# A nanobody against a Cellvibrionales lipoprotein

The surface covered by this nanobody belongs to a putative lipoprotein from Cellvibrionales, possibly just one domain of it. Strands bearing aromatic and basic side chains formed the middle of the site, bordered by helices and proline-containing loops. The binder met them with its three complementarity-determining regions (CDRs) and part of its framework.

Target sequence: MRKHRAITMLLAAISWSCSSQLHADCLAPDAVLKLDATYEEALRIGDVKLLDSLLAPEYSWVHNLASLTEDKTGLLARLQKPGEIPKARRSHDIRSHRLGDTVVLQGLSSVEKWNPDGKTYRTSRYQFMRTYVRVGETCQLLGVQTMKVWSSDGQ

Starting binder: QVQLVESGGGSVQAGGSLRLSCAASGYTVSTGDNAWFRQAPGKGDERVAVINWKDGTTNYADSVKGRFTISQDNAKNTVYLQMNSLKPEDTALYYCASQDEDLEVGWYNNWGQGTQVTVSS

In silico complex, binder last:
């Protein structure tokens, strides 16, 4: 009957060991790709609340036109105005580069926008760099740069 | 800097007509979709008309179909809204908006300050 109490103490030690693995790295390859997919969909539907939590306070987006830079306040304000939800936004062909608490994602974003007829659409494709930074226990999107590389309308 | 400047608003009696103009600078109207929005007292914003830059295809809110016509003059870099058979319900602040095709988000990125249209019964 005393052998069962010694086994209980060993299980408690194993439990403590497992608990130390619960601090998942939000910049781990799978995690950062999921975070980036969340950003992409939040942009598509204009999810201001989700973007507010995801974007760093110093977030900056250098758009396809080099003279146009948009900060967090500017983006969130623009998405609160009337808009047309794109048919689709999809990031693909993504490569990642990591240094410490920073990951740079590079890839392509294909955006399908409805034409005014509401029946046909046009596609634009952008090469991007997106910089994610770990701050404490969370990861935030700090910087985005995009360059249009193709469109169905202007080849 | 991109600027959109509306003109042509004012007061008219029901059944009257107005033509609104949206002069653009720092942006070429033939490179993106252009739209007219309105904000009536106590209501949200409504897109009343849109014109596609490439093929000139248009779409209208049901409330204005057959009465309003959007057009653009690429040489003058100007977008128009011809408003016929005006009703008191058309009373609103009218403003133009543009979506530059080089901006990757499918949301309008330029807005004018607006011009008031008041339709009296």
């Amino acid at each position: 009957m005393r052998k069962h109490r010694a086994i209980t103490m060993l299980l408690a030690a194993i439990s403590w060991s497992c608990s130390s693995q619960l601090h998942a790295d939000c910049l781990a390859p799978d995690a950062v790709l999921k975070l980036d997919a969340t950003y992409e969909e939040a942009l598509r539907i204009g999810d201001v609340k989700l973007l507010d939590s995801l974007l760093a306070p110093e977030y900056s987006w250098v758009h396809n036109l080099a003279s146009l830079t948009e900060d967090k306040t500017g983006l969130l304000a623009r998405l609160q105005k009337p808009g047309e939800i794109p048919k689709a936004r999809r990031s693909h062909d993504i490569r990642s580069h990591r240094l410490g608490d920073t990951v740079v994602l590079q890839g392509l974003s294909s955006v399908e926008k409805w034409n005014p007829d509401g029946k046909t659409y046009r596609t634009s494709r952008y090469q991007f760099m997106r910089t994610y930074v770990r701050v404490g226990e969370t990861c935030q999107l700090l910087g985005v740069q995009t360059m249009k590389v193709w469109s169905s309308d202007g080849q | 800097q991109v600027q959109l400047v509306e003109s042509g608003g004012g007061s008219v009696q029901a059944g009257g007509s107005l033509r609104l103009s949206c002069a653009a600078s720092g942006y070429t109207v033939s490179t993106g979709d252009n739209a007219w929005f309105r904000q009536a007292p106590g209501k949200g914003d409504e897109r009343v008309a849109v014109i596609n830059w490439k093929d000139g295809t248009t779409n209208y809110a049901d409330s204005v179909k057959g009465r309003f016509t959007i057009s653009q003059d690429n040489a003058k870099n100007t977008v128009y809204l011809q408003m016929n058979s005006l009703k008191p319900e058309d009373t609103a602040l009218y403003y133009c908006a543009s979506q530059d095709e080089d901006l990757e988000v499918g949301w309008y990125n330029n807005w004018g300050q607006g011009t008031q249209v008041t339709v009296s019964s």

Residues are numbered sequentially along each chain, without an antibody numbering scheme, and all mutations were in the binder. Every structure and effect described here was computed from a model of the interface rather than measured. Each mutant was built on, and compared with, the working design, meaning the best one up to that point.

## The basic patch and the E84 loop of the target

The first mutant was T58I+D100N+E101Q+Y108R. T58 grazed target P116, and D100 had no steady partner. E101 formed salt bridges with target K113 and R122, while Y108 lay against target E84 and hydrogen-bonded to it. Predicted affinity was far lower. The model could not place the binder reliably, and no single mutation could be blamed.

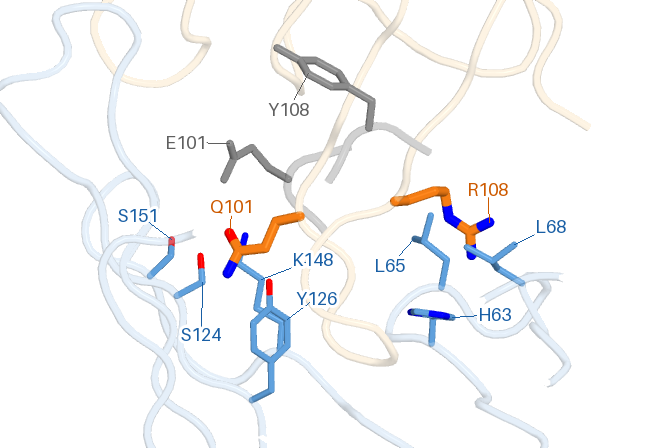
E101Q and Y108R laid onto the earlier pose, with old side chains gray, new ones orange and target residues, including H63, Y126 and K148, blue. Throughout, dashed lines are the polar contacts of just the one model drawn; the description keeps to bonds found in a majority of the models.

E101G, alone, removed the glutamate that bridged to target K113 and R122 and sat near the like-charged target D153. The modelled interaction was essentially unchanged, and the starting design stayed. Glycine only brushed target K113 and K148, while the backbone of binder L103 gained a hydrogen bond to target K113. That bond and relief from charge repulsion may have offset the lost salt bridges.

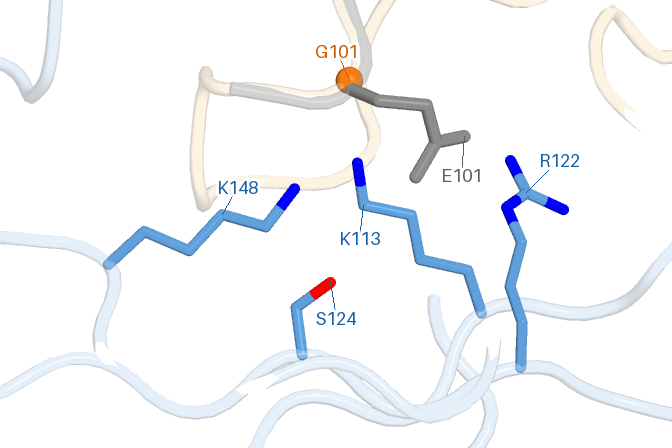
E101G near target K113, R122, S124 and K148.

Y108L replaced the tyrosine bonded to target E84. This mutant was expected to be a weaker binder, and its pose was uncertain. Leucine has neither a flat ring nor a hydroxyl, so the glutamate probably lost a well-matched partner.

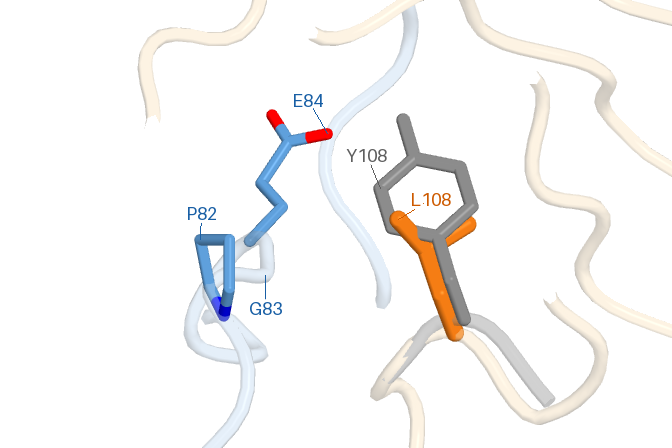
Y108L beside target P82, G83 and E84.

In CDR1, D33A removed an aspartate paired with target R122. Predicted affinity was higher, and this became the working design. Alanine made no steady contact, but binder W107 left target P82 for R78 and hydrogen-bonded to the backbone of target L79 and K81. The gain may have come from CDR3 settling differently, although the contacts did not reveal why it would.

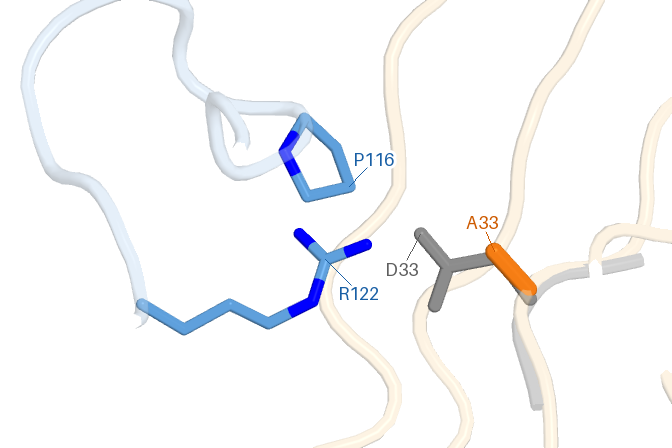
D33A near target P116 and R122.

Next came T57S+Y108T+N109P. T57 lightly touched target P116 and D117, Y108 rested on target G83 and E84, and N109 skimmed target R78. The modelled interaction got much weaker, with no dependable pose. Losing the tyrosine was a plausible cause, given Y108L, though proline could also have distorted CDR3.

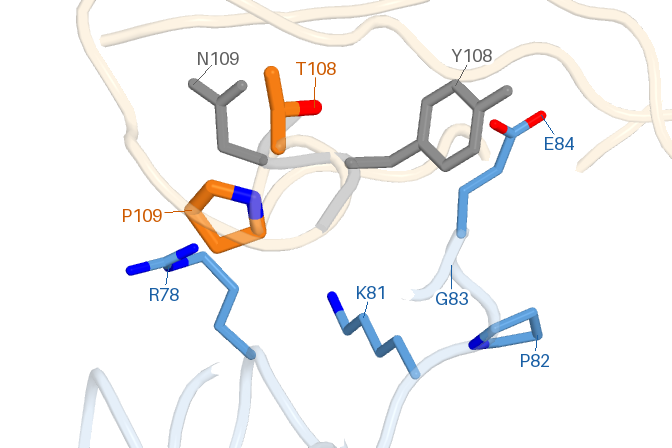
Y108T and N109P by target R78, K81, P82, G83 and E84.

T58I was then tested alone, at a CDR2 position that had only a glancing contact with target P116. It was predicted to weaken binding and left the pose unresolved. So marginal a contact did not explain the loss.

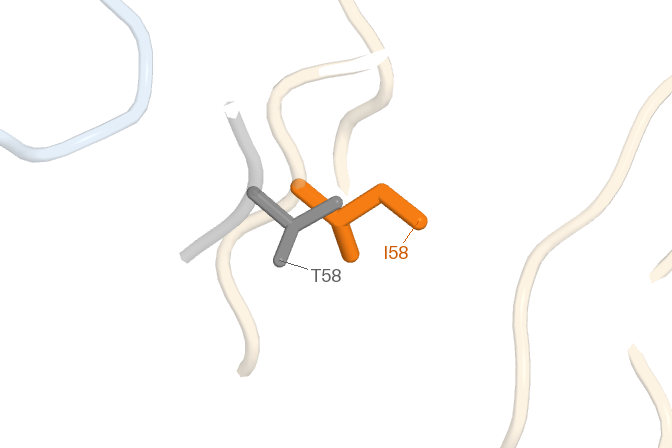
T58I, with no target residue close enough to be drawn.

## The aromatic strands and the P116 loop of the target

G32Y+E104D+V105T+N109S spanned CDR1 and CDR3. G32 had no steady partner, and N109 grazed target R78. E104 lay against target W61, Y126 and T146 and bonded through its backbone to target R89, while V105 touched target W61 and R78. Predicted affinity rose, and all four mutations were carried forward.

Y32 now leaned on target P116 and R122 and hydrogen-bonded to target N115 and R122. D104 kept the glutamate's contacts, T105 added a hydrogen bond to target R78, and S109 remained peripheral. The new ring and hydroxyl groups may have helped, but their contributions were not separated.

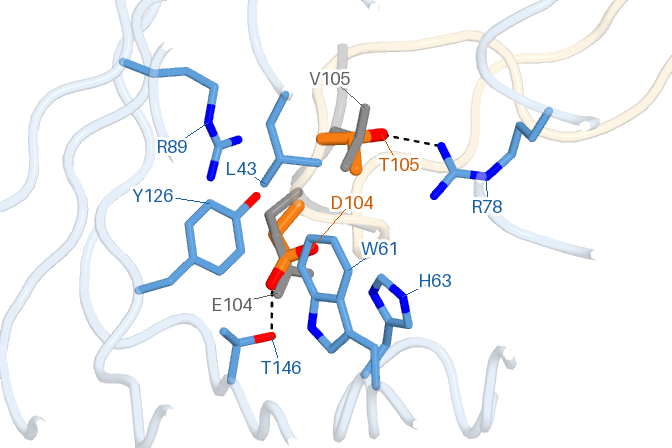
E104D and V105T among target W61, R78, R89, Y126 and T146.

Y32E exchanged that tyrosine, with its contacts to target N115, P116 and R122, for an acid. The modelled interaction got weaker. E32 formed salt bridges with target K113 and R122, but binder E101 lost both and turned to target K148. The new charge apparently just took over existing partners, at the cost of the ring against the proline.

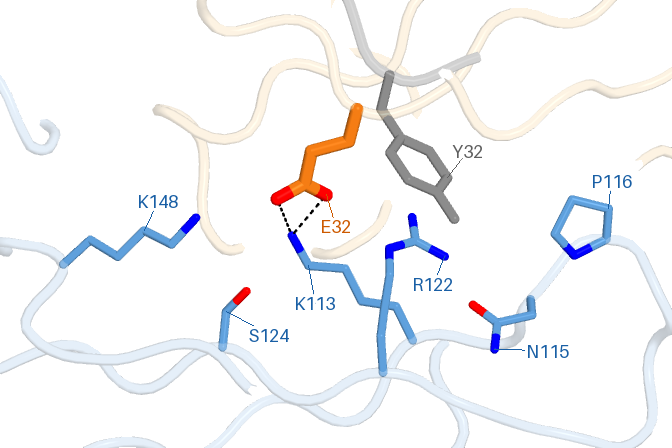
Y32E near target K113, N115, P116 and R122.

In N52M+D104V+T105V, the outgoing N52 skimmed target P116, D104 sat against target W61, Y126 and T146, and T105 bonded to target R78. A much weaker binder was expected. M52 reached target P116, but V104 now touched target W61 and R78, and V105 moved to target V111, K113 and Y126. The bonds to target R78, R89 and T146 disappeared, suggesting that the nonpolar replacements had shifted CDR3 out of register.

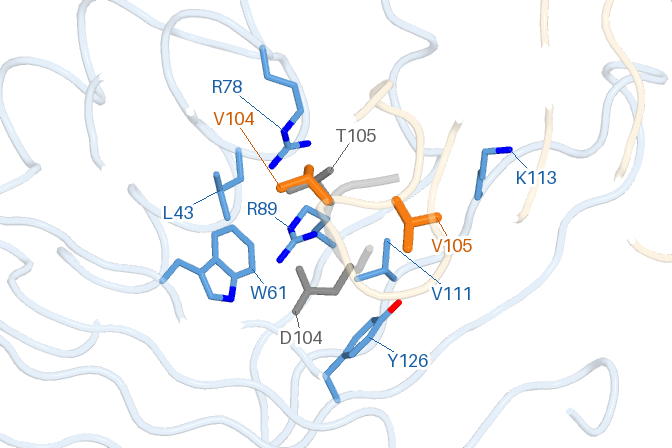
D104V and T105V amid target W61, R78, R89, V111, K113 and Y126.

N34I+N52R+D102N touched all three CDRs. N34 had no steady contact, N52 brushed target P116, and D102 rested on target L65 and A66 while forming a salt bridge with target K148. The combination was predicted to strengthen binding and became the working design. I34 made no steady contact either, whereas R52 settled against target P116. N102 hydrogen-bonded to target K148 and the backbone of target L65. An amide can donate hydrogen bonds as well as accept them, which may have suited this spot, though the credit could not be divided.

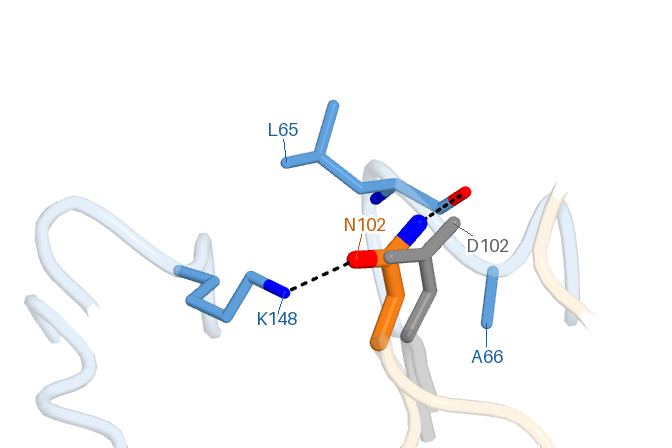
D102N beside target L65, A66 and K148.

R52Y+K54Y+D100G+D104N followed. R52 lay on target P116, while K54 and D100 just reached target Q155 and A66, respectively. D104, against target W61 and Y126, now formed a salt bridge with target R89. Predicted affinity fell sharply, and no reliable pose emerged. Neutralizing position 104 may have mattered, as may the bulky rings in CDR2.

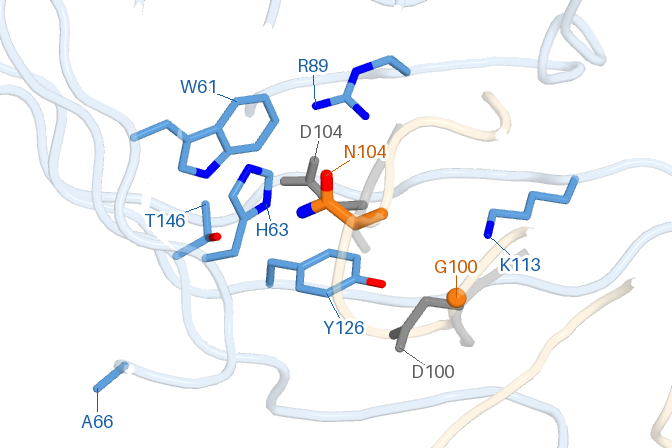
D104N and D100G near target W61, A66, R89 and Y126.

Y32M+R52W+K54L+D104I put hydrophobic residues in place of Y32 and R52, both on target P116, the peripheral K54, and D104, the partner of target R89. The modelled interaction became far weaker, and the binder's position was uncertain. Like the other mutants lacking an acid at 104, this one carried several changes, so a need for that charge remained an inference.

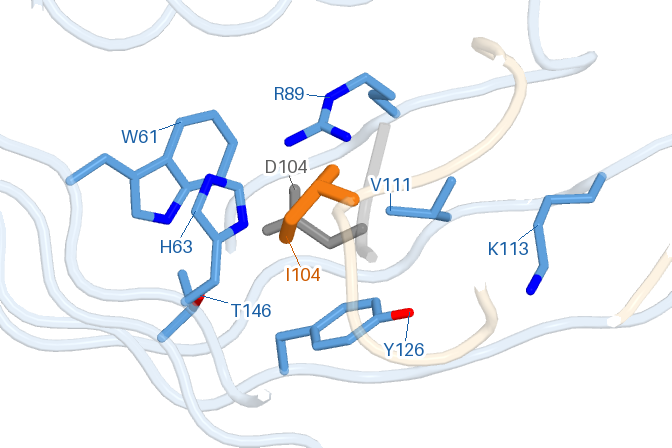
D104I among target W61, H63, R89, Y126 and T146.

## Around target R78 and L79

V29P+W53R+G106R altered two residues without steady contacts, V29 and W53, and a glycine that grazed target E84 and K113. This mutant was expected to be a stronger binder and took over as the working design. P29 and R53 stayed clear of the target. R106 lay along target L79 and I85, hydrogen-bonded to the backbone of target L79 and K81, and bonded through its own backbone to target R78. Arginine's reach and hydrogen-bond donors suit exposed carbonyls, making it the likeliest contributor, although it was not tested alone. Binder Y32 meanwhile lost its hydrogen bonds.

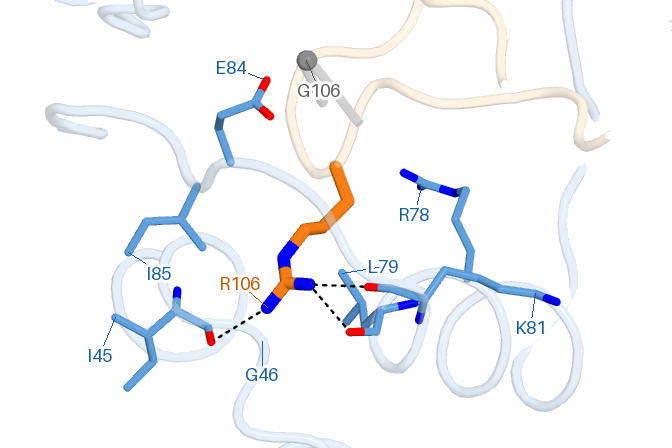
G106R by target R78, L79, K81 and I85, with the old binder laid onto the new pose.

The next mutant was V50F+K54Q+T57V+L103Y. V50 rested on target P116, K54 skimmed target D153, and T57 had no steady partner. L103 touched target H63 and R78, its backbone bonded to target K113. Predicted affinity was much lower. F50 and V57 both met target P116, and Q54 brushed target Q155, but binder Y32 lost the proline and binder N59 lost its bond to target D117. Y103 added contact with target L68 while giving up the bond to target K113. Larger side chains may have crowded out these earlier contacts.

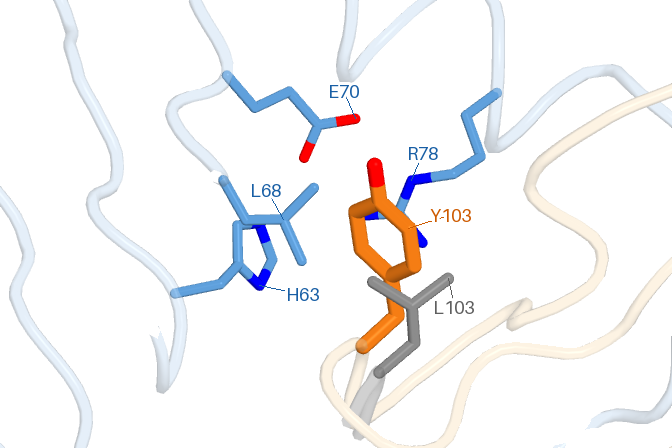
L103Y near target H63, L68, E70 and R78.

N102S+D104E+R106K made conservative swaps in CDR3. N102 had been bonded to target N64, D104 to target R89, and R106 to the backbone around target L79. The set was predicted to weaken binding. E104 kept its salt bridge and added a bond to target T146, and K106 kept the backbone bonds. However, K106 no longer touched target I85, S102 rested on target L65 without a hydrogen bond, and binder L103 left target H63. These small losses may have added up.

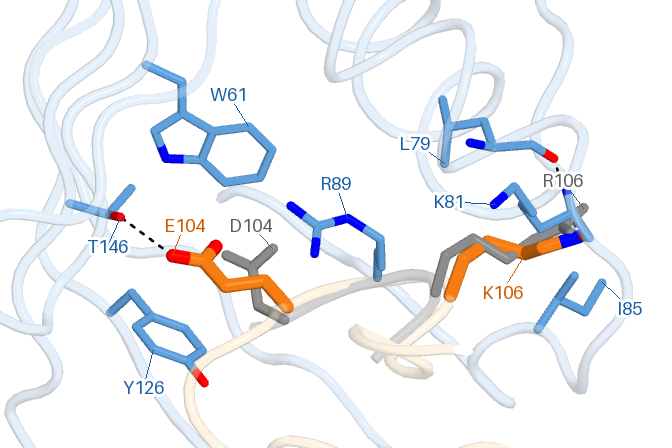
R106K and D104E with target W61, L79, I85, R89 and T146.

Y32K+N59D+R106Y replaced Y32, which lay against target P116 and R122, N59, which bonded to the backbone of target P116 and D117, and R106, which ran along target L79 and I85. The modelled interaction got much weaker, with no trustworthy pose. Lysine near target R122 and aspartate near target D117 could each have met repulsion, and tyrosine probably could not reproduce arginine's bonds.

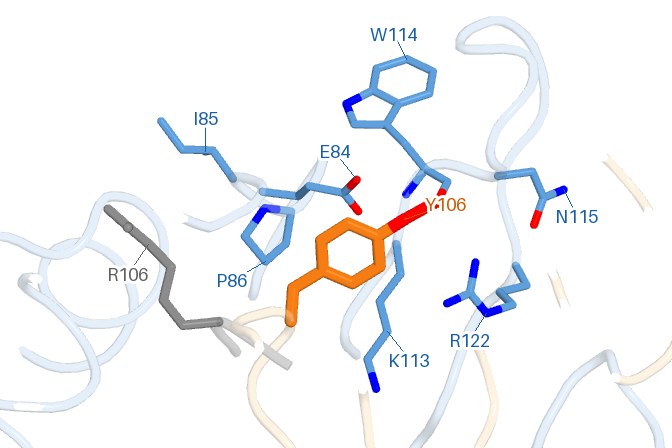
R106Y near target E84, I85, P86 and K113.

## The interface as a whole

The best design was the one completed by V29P+W53R+G106R, which also carried G32Y, D33A, N34I, N52R, D102N, E104D, V105T and N109S. It had a confident pose and a far higher predicted affinity than the start.

Final binder: QVQLVESGGGSVQAGGSLRLSCAASGYTPSTYAIAWFRQAPGKGDERVAVIRRKDGTTNYADSVKGRFTISQDNAKNTVYLQMNSLKPEDTALYYCASQDENLDTRWYSNWGQGTQVTVSS

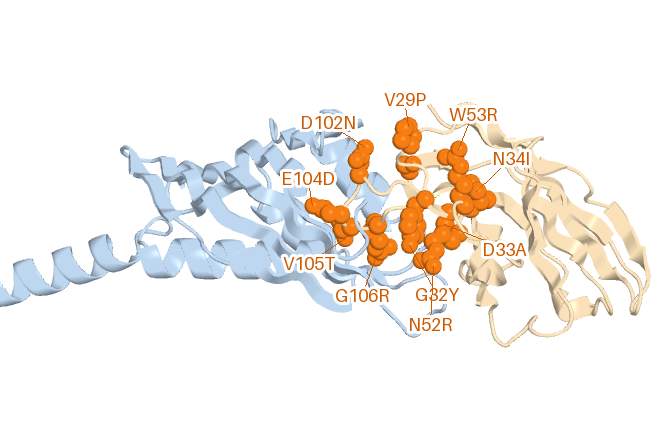
The final complex, with the target pale blue, the binder pale orange and side chains that differ from the start as orange spheres.

The predictions favored an interface centered on the binder's CDR3: an amide at 102 near target N64, leucine at 103 against target H63, an acid at 104 by target W61, Y126 and R89, threonine at 105 by target L43, and arginine at 106 along target L79. Several of these preferences rested on combined mutations. Single mutations supported tyrosine at binder 108 against target E84 and at binder 32 against target P116 and R122. Binder V50, R52 and N59 also covered that proline, while framework F37, D45, R47 and W111 covered the target loop from K81 to E84.

The predictions disfavored losing either tyrosine, removing the charge at binder 104, placing isoleucine at 58, or loading CDR2 with bulky hydrophobic residues. Nor did the target's basic patch reward more salt bridges: binder E101 was dispensable when tested, and acids at binder 32 and 33 were best avoided.